# An antibody Fv against a helicase associated domain

A tryptophan, flanked by a phenylalanine and an alanine, forms a hydrophobic patch on an otherwise highly charged, mostly helical site. The target is a helicase associated domain-containing protein from Glutamicibacter nicotianae, possibly just one domain of it. All structures and effects on binding here come from computation rather than experiment.

Target: MAYRPRQRELDERWSERFEALREFVAESGQFPRYRTYTSETEHSLGIWLHNQHQRRTEGKLAAWRRDALDHEFAGWRGYS

Starting Fv: VH: EVQLQQSGAEIVRSGASVKLSCAASGFRIFLAMIHWVKQRPEQGLEWIGWIIPAMGKTAYAPKFQGKATMTADTSSNTAYLQLSRLTSEDTAVYFCNGRKMTSSLPLEGYWGQGTTLTVSS VL: DVLMTQTPLSLPVSLGDQASISCRSSQSLLSDEGNNYLEWYLQKPGQSPKLLIYKGSNRYSGVPDRFSGSGSGTDFTLKISRVEAEDLGVYYCFQGYTDPATFGGGTKLEIK

Backbone model:
């Protein structure tokens, strides 16, 4: 099946958020919080990560996205 | 600084196989899309395929199905192109090109310097 | 497969001339979101290709403003307003919209 441009654009946006998460965790030493955040950047990333966790528990997170999070972020499954 | 460093020139006998490498520094290939491009002497650019290591996905031009195999090793941050059953038609320069899968990414600067492959009979 | 047809194959110029290179695709490269998935590259002898224009008309960082891309769908044009010696080489259009990705045949920009 061809890797369609619409899906490519969606995956690119996900990858931007993933990379921003990696940078945040590297800088701060902790996962971003969406309730007790200290910046808009932390708030946005915290919400994003929370949504990935919810999609994973509902079985709606694409396998490669789940595997990427597992690969890079030990403990992300226990977030929130 | 972003760089793609390709392996050195190869002279290989017809019928053999070769594995070319493309080592990235300054970015991680895990979420990248890595393209491979062939250029025969005095000819134009010919697309071989792409690999996205994170997704475990590849695509090949029909001409290169069964000829080329793309792999990646994320621990060494290196992409590979294997060419099998070499013939004189495989004599060419091979380039790798890396792209981040982000819409804000500048796309230039991620070309390797090329690897010259010469297939001898 | 998407066929990319470049014209002309060779474009002799004098320094300071305007140059115009055409690329036509056999299928539309315009996405539903309004992006034209068409790139222009310059390859100088012995070098790797260098990106000039992405998404049809966006100039890549560091590319002089004498380079411009235009067109949409199936018809695209690269223009150089005042050719300089460093602009000589072979120009390629490229599409990665539909697999297999494809290059145009190239246009050699050379001195008369």
């Amino acid at each position: 099946m061809a890797y369609r441009p619409r899906q490519r654009e969606l995956d690119e946006r996900w990858s931007e958020r993933f990379e921003a998460l990696r940078e945040f965790v590297a800088e701060s030493g902790q996962f971003p919080r969406y309730r007790t955040y200290t910046s808009e950047t932390e708030h946005s990333l915290g919400i994003w990560l929370h949504n990935q966790h919810q999609r994973r528990t509902e079985g709606k997170l694409a396998a490669w996205r789940r595997d990427a999070l597992d690969h890079e972020f030990a403990g992300w499954r226990g977030y929130s | 600084e972003v760089q793609l460093q390709q392996s050195g020139a190869e002279i290989v006998r017809s019928g053999a196989s070769v594995k070319l490498s493309c080592a990235a520094s300054g970015f991680r290939i895990f979420l990248a899309m890595i393209h491979w491009v062939k250029q025969r002497p005095e000819q134009g650019l010919e697309w071989i395929g792409w690999i996205i290591p994170a997704m475990g996905k590849t695509a090949y031009a029909p001409k290169f199905q069964g000829k080329a195999t793309m792999t990646a090793d994320t621990s060494s941050n290196t992409a590979y192109l294997q060419l099998s059953r070499l013939t004189s038609e495989d004599t060419a320069v091979y380039f790798c090109n890396g792209r981040k899968m982000t819409s804000s990414l500048p796309l230039e600067g991620y070309w390797g310097q090329g690897t010259t492959l010469t297939v001898s009979s | 497969d998407v066929l990319m047809t470049q014209t002309p194959l060779s474009l002799p110029v004098s320094l300071g001339d305007q140059a115009s290179i055409s690329c036509r695709s056999s299928q539309s490269l315009l996405s539903d979101e309004g992006n034209n998935y068409l790139e222009w590259y310059l390859q100088k002898p012995g070098q790797s290709p260098k990106l000039l224009i992405y998404k049809g008309s966006n100039r890549y960082s560091g590319v002089p403003d004498r380079f411009s891309g235009s067109g949409s769908g199936t018809d695209f044009t690269l223009k150089i307003s005042r050719v300089e010696a460093e602009d000589l080489g072979v120009y390629y259009c490229f599409q990665g919209y539909t697999d297999p990705a494809t290059f145009g045949g190239g246009t050699k920009l050379e001195i008369k």

Numbering is sequential along each chain. Binder residues carry VH or VL, and all others belong to the target. Each variant is made from the incumbent, the best design so far, and compared with it.

## CDR-L3 and CDR-H2

What does VL T98D do? This CDR-L3 threonine has no stable contact with the target. The mutation is predicted to improve binding and is carried forward. The aspartate forms a salt bridge with R4 in the target's N-terminal loop, probably the source of the gain.

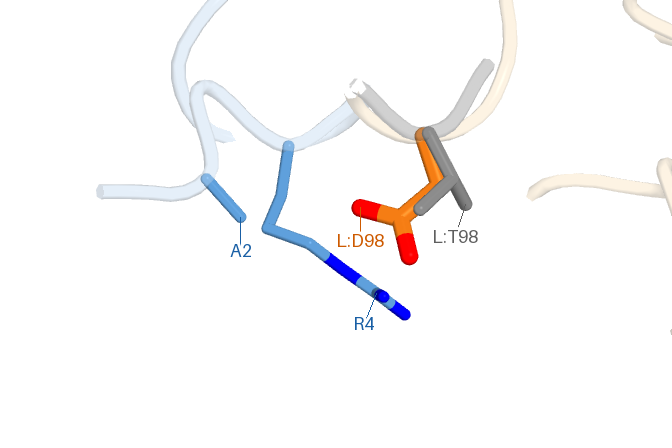
VL T98D near target A2 and R4, with the old side chain gray, the new one orange and target residues blue. Only one of the repeated predictions is pictured each time, with dashes for its possible hydrogen bonds; some don't hold up in repeat predictions, and the text doesn't count them.

How does VH A54E/VL D99G fare? VH A54 in CDR-H2 rests on W64, while VL D99 only grazes Y3. The variant is far less likely to bind, by the model, and is dropped. It has no reliable pose. A charge beside the hydrophobic patch may be costly, but the glycine could also loosen CDR-L3.

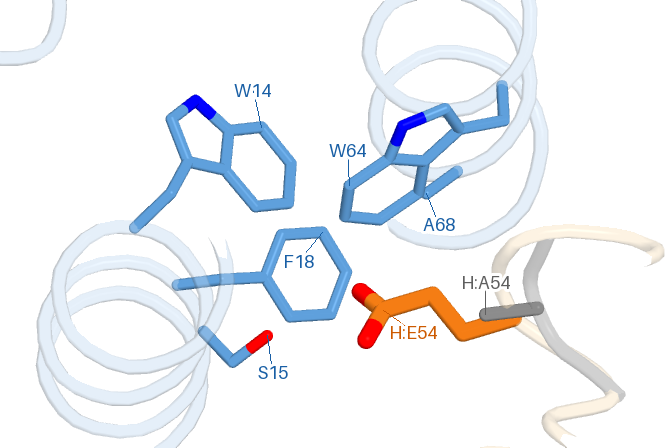
VH A54E, laid onto the earlier design's pose, near target W14, S15, F18, W64 and A68.

## The edges of the site

What follows from VH F30S/VL E33A? VH F30 in CDR-H1 lies against F18 and A68, and VL E33 in CDR-L1 touches the similarly charged E9. Predicted binding is much weaker, so the incumbent stays. The serine loses hold of the target and the alanine hardly reaches E9. New hydrogen bonds to H71 and S15 elsewhere do not compensate, and the lost aromatic packing is a plausible cause.

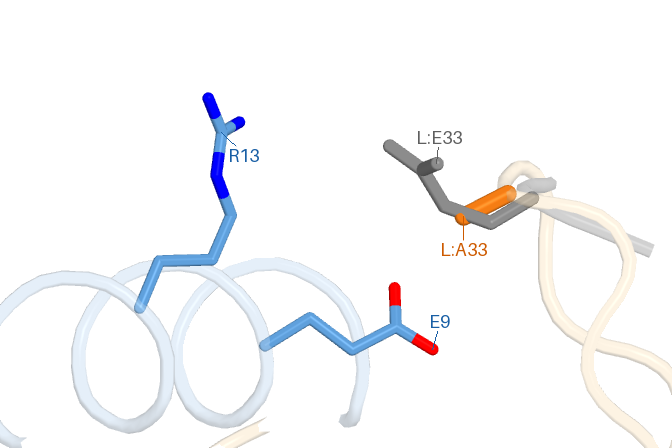
VL E33A near target E9 and R13.

What about VH R28G/S104E? VH R28 forms salt bridges with E19 and E72 while lying against the positive R22, and VH S104 in CDR-H3 hydrogen-bonds to E16. The result is a predicted loss, and neither mutation is kept. The glycine makes no lasting contact and the glutamate only brushes E16, so either may have cost useful polar interactions.

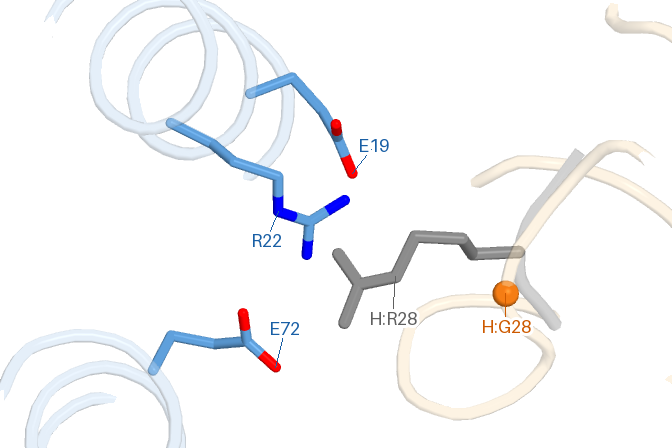
VH R28G near target E19, R22 and E72.

## Around P5 and R8

How does the interface respond to VL Y97I/D99Y? VL Y97 sits on P5 and hydrogen-bonds to R8 through backbone, and VL D99 skims Y3. The modelled interaction gets much weaker, and the variant is discarded. The isoleucine still meets P5 but lacks the R8 bond, the new tyrosine finds no steady partner, and VL Y37 stops packing against E9. The light chain may sit differently, though neither mutation can be singled out.

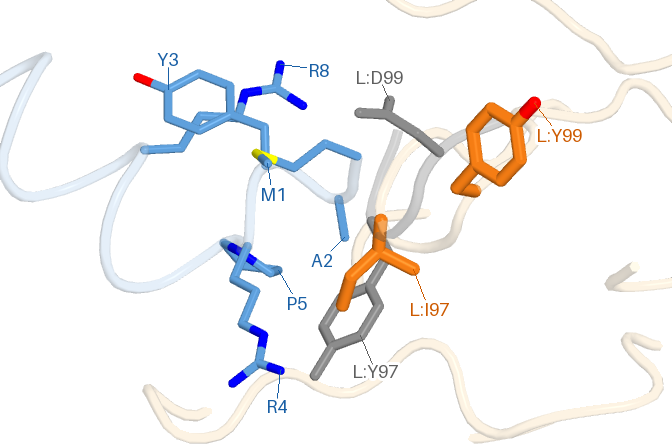
VL Y97I/D99Y near target M1, A2, Y3, R4, P5 and R8.

What happens with VH R28K/VL Y37L? VH R28 spans E19 and E72, while VL Y37 covers P5, R8 and E9 and hydrogen-bonds to E9. The pair is predicted to impair binding and is set aside. The lysine keeps E72 and touches H71 but misses E19, and the leucine scarcely reaches E9. VL D99 gains a salt bridge with R8, but VL D98 loses R4 and VH A54 leaves W64, suggesting a shifted pose.

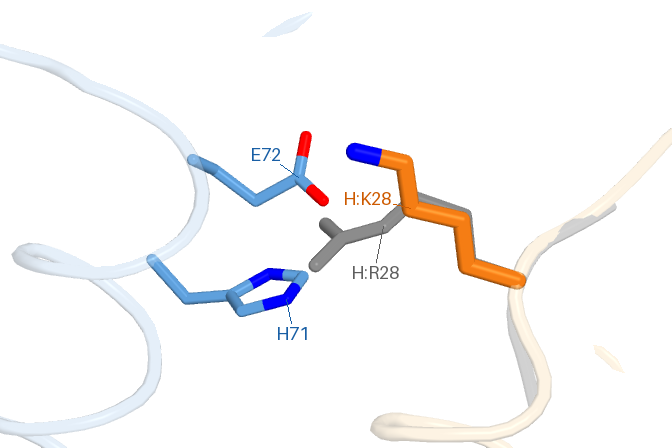
VH R28K near target H71 and E72, with the old binder laid onto the new pose.

Where does VH M33R/VL G96D lead? VH M33 in CDR-H1 contacts Y3, and VL G96 in CDR-L3 makes a backbone hydrogen bond with R8. Predicted binding is stronger, and this becomes the incumbent. The aspartate retains that bond, while the arginine lies against R8 despite their like charges. An acid near R8 may help, but these contacts do not clearly explain the gain.

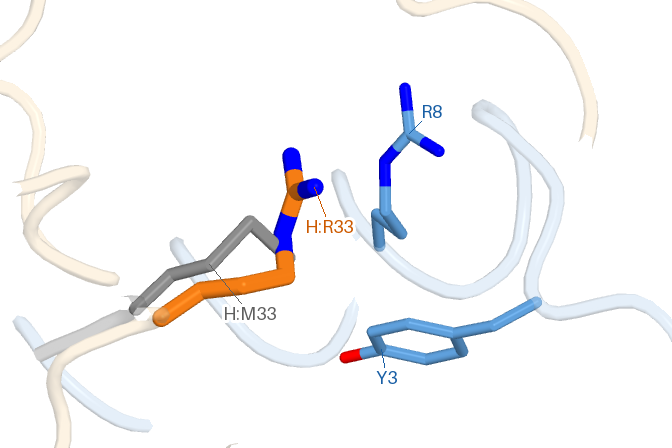
VH M33R near target Y3 and R8.

## CDR-L1 and CDR-H3

What comes of VL E33H/N35Y? VL E33 now forms a salt bridge with R6 while touching E9, and VL N35 hydrogen-bonds to E9. Predicted binding is about the same, so the incumbent stands. The histidine hydrogen-bonds to E9 and the tyrosine leans on it, while VL S31 also bonds to E9 and VL D96 pairs with R8. These gains may simply offset the lost bonds.

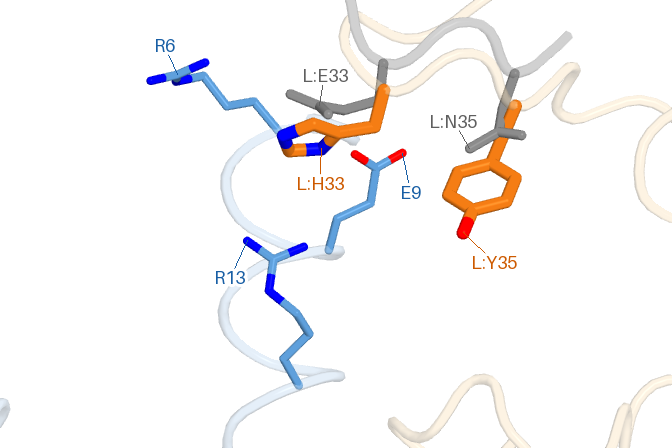
VL E33H/N35Y near target R6, E9 and R13.

Does VH L105K matter? This CDR-H3 leucine has no consistent target contact. The modelled interaction is essentially unchanged, and the variant is not adopted. VL S31 gains a hydrogen bond to E9, but the lysine also stays clear of the target, which probably explains the indifference.

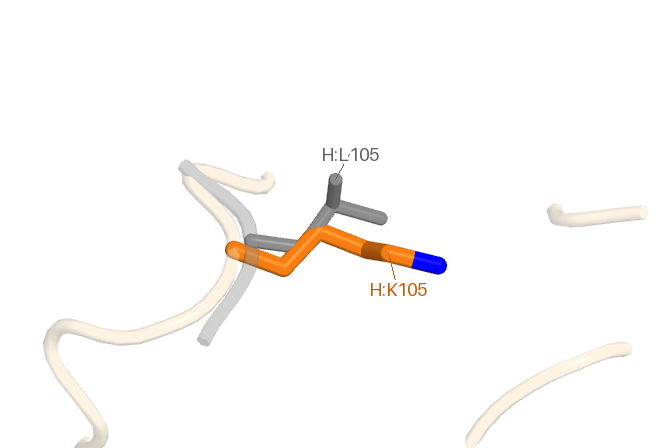
VH L105K, with no target residue close enough to be drawn.

## CDR-H2 and CDR-H1

What is the effect of VH M55I? The CDR-H2 methionine nestles against Y3 and W64. This brings a large predicted loss, so methionine stays. The isoleucine touches the same residues, and VL D96 even gains a salt bridge with R8, so the contacts do not explain the drop. Perhaps a stiff, β-branched side chain fits these rings less well than a flexible one.

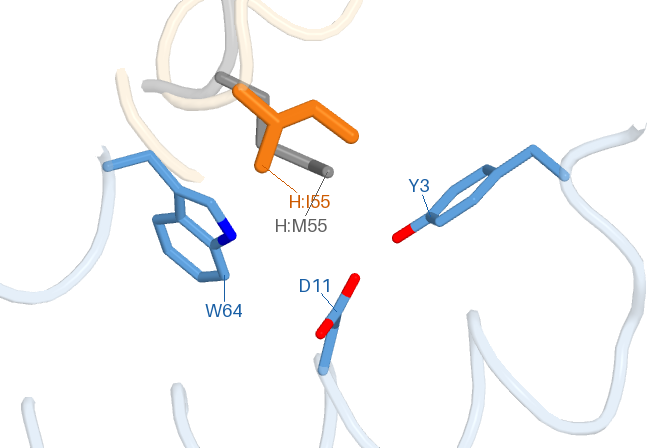
VH M55I near target Y3, D11 and W64.

How does VH R28E/F30H compare? VH R28 bridges E19 and E72 beside R22, and VH F30 rests on A68. Predicted binding falls sharply, and the variant is rejected. The glutamate pairs with R22 but sits near the negative E72, and the histidine makes no stable contact. Elsewhere, contacts with E19 and E16 are lost and others with W64 and E9 appear. Both the charge reversal and the lost hydrophobic ring could contribute.

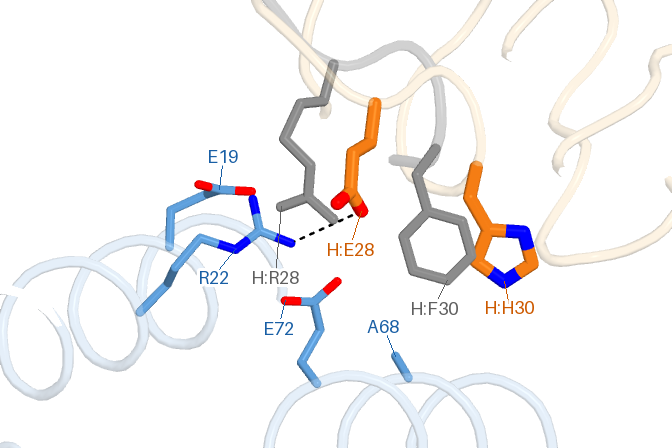
VH R28E/F30H near target E19, R22, A68 and E72.

What does VH R33Y/L105K bring? VH R33 presses against the positive R8, and VH L105 remains out of steady contact. The variant is more likely to bind, by the model, and takes over as incumbent. The tyrosine packs against E12 and hydrogen-bonds to it, while the lysine only grazes E16. VH F30, VH K57 and VH M101 gain packing on F18, Y3 and E12 respectively, though VH L31 leaves E19 and VH S103 loses a bond to E16. Since VH L105K alone changed little, the tyrosine probably drives the gain, replacing repulsion with a hydrogen bond.

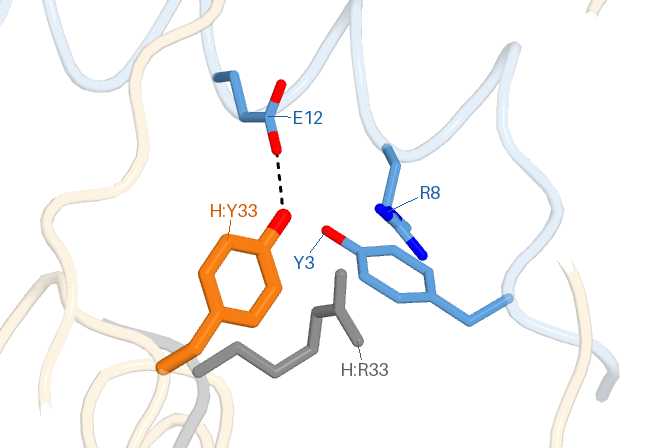
VH R33Y near target Y3, R8 and E12.

## CDR-H3 and CDR-L3

How does VH S104T perform? The serine hydrogen-bonds to E16 through both backbone and side chain. Predicted binding holds level, and the incumbent is retained. Threonine preserves these bonds and adds some packing on E16, so the shared hydroxyl seems to make the two interchangeable.

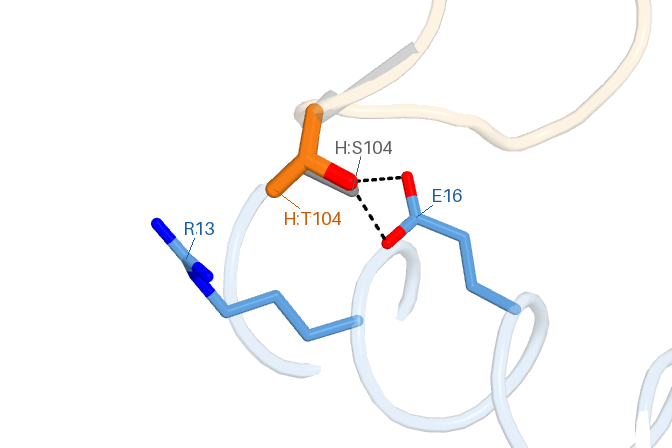
VH S104T near target R13 and E16.

What changes with VL Y97E? The tyrosine lies against P5. There is no clear predicted gain or loss, and tyrosine stays. The glutamate still packs on P5 and adds a salt bridge and a backbone hydrogen bond with R4. These may only balance the loss of the ring, particularly as VL D98 already pairs with R4 in the incumbent.

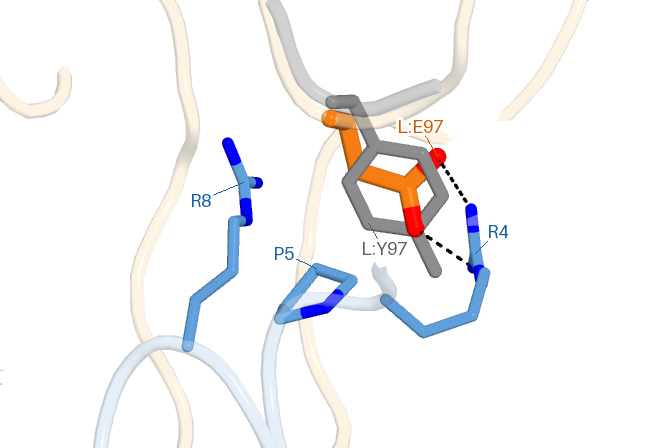
VL Y97E near target R4, P5 and R8.

And VH L107I? This CDR-H3 leucine makes no regular contact with the target. The modelled interaction hardly moves, so the mutation is left out. Although VH F30 loses its packing on F18, the isoleucine itself remains outside the interface, where a conservative swap would be expected to do little.

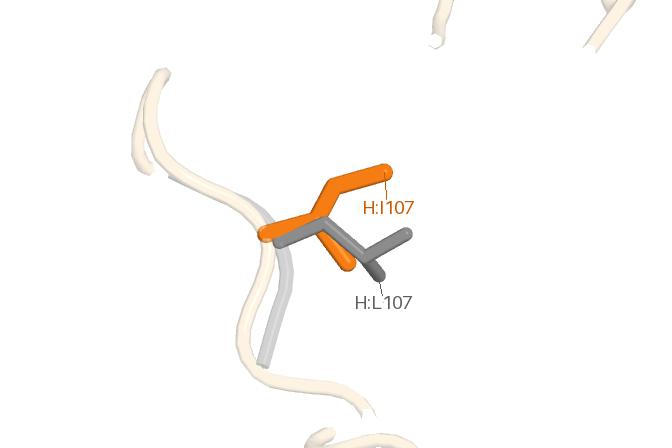
VH L107I, with no target residue close enough to be drawn.

What is the result of VH T102I? The CDR-H3 threonine packs against E16 and hydrogen-bonds to it. Predicted binding is much as before, and the incumbent remains. Isoleucine keeps the packing without the bond, which may be dispensable because VH S103 and VH S104 also engage E16.

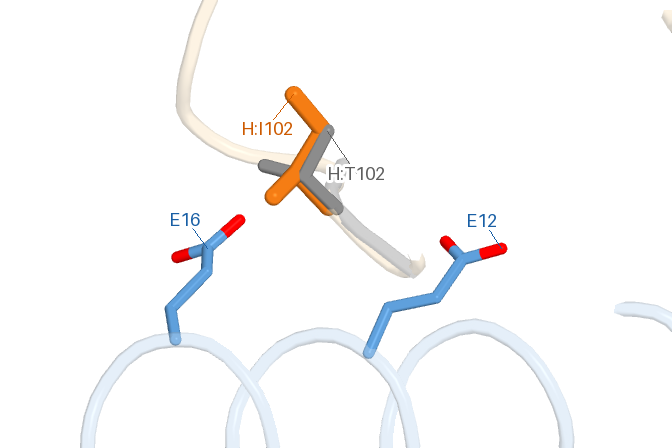
VH T102I near target E12 and E16.

## What the target wants

The best design carries VH M33Y/L105K and VL G96D/T98D. Its interface is modelled with confidence, and its predicted binding is far stronger than that of the starting Fv.

Final Fv: VH: EVQLQQSGAEIVRSGASVKLSCAASGFRIFLAYIHWVKQRPEQGLEWIGWIIPAMGKTAYAPKFQGKATMTADTSSNTAYLQLSRLTSEDTAVYFCNGRKMTSSKPLEGYWGQGTTLTVSS VL: DVLMTQTPLSLPVSLGDQASISCRSSQSLLSDEGNNYLEWYLQKPGQSPKLLIYKGSNRYSGVPDRFSGSGSGTDFTLKISRVEAEDLGVYYCFQDYDDPATFGGGTKLEIK

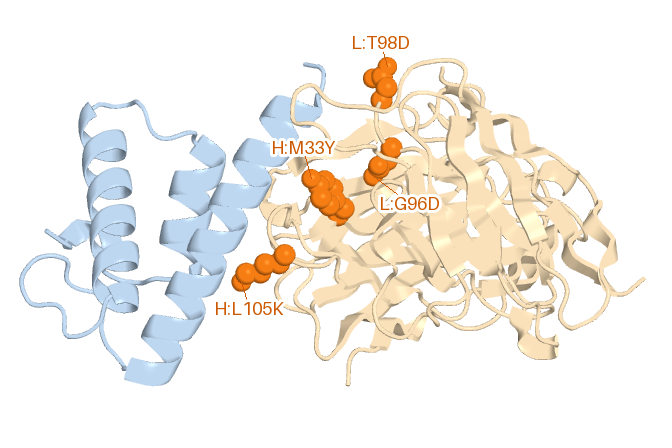
The whole final complex, with the target pale blue, the binder pale orange and side chains that differ from the start as orange spheres.

The predictions favor hydrophobic cover for Y3, F18, W64 and A68, supplied by VH F30, VH L31, VH W50, VH I52 and especially VH M55. They favor an acid at VL 98 for R4 and a tyrosine at VH 33 for E12. VL D96 pairs with R8 and VH R28 spans E19 and E72, though neither position was varied alone. VL Y37 and the CDR-H3 hydroxyls provide hydrogen bonds to E9 and E16, respectively.

The model tolerates some change at VH 102, 104, 105 and 107 and at VL 33, 35 and 97, but extra contacts there need not strengthen predicted binding. The clearest thing to avoid is isoleucine at VH 55. On the weaker evidence of paired mutations, the predictions also argue against a charge at VH 54 and against replacing VH R28, VH F30, VL Y37 or VL D99.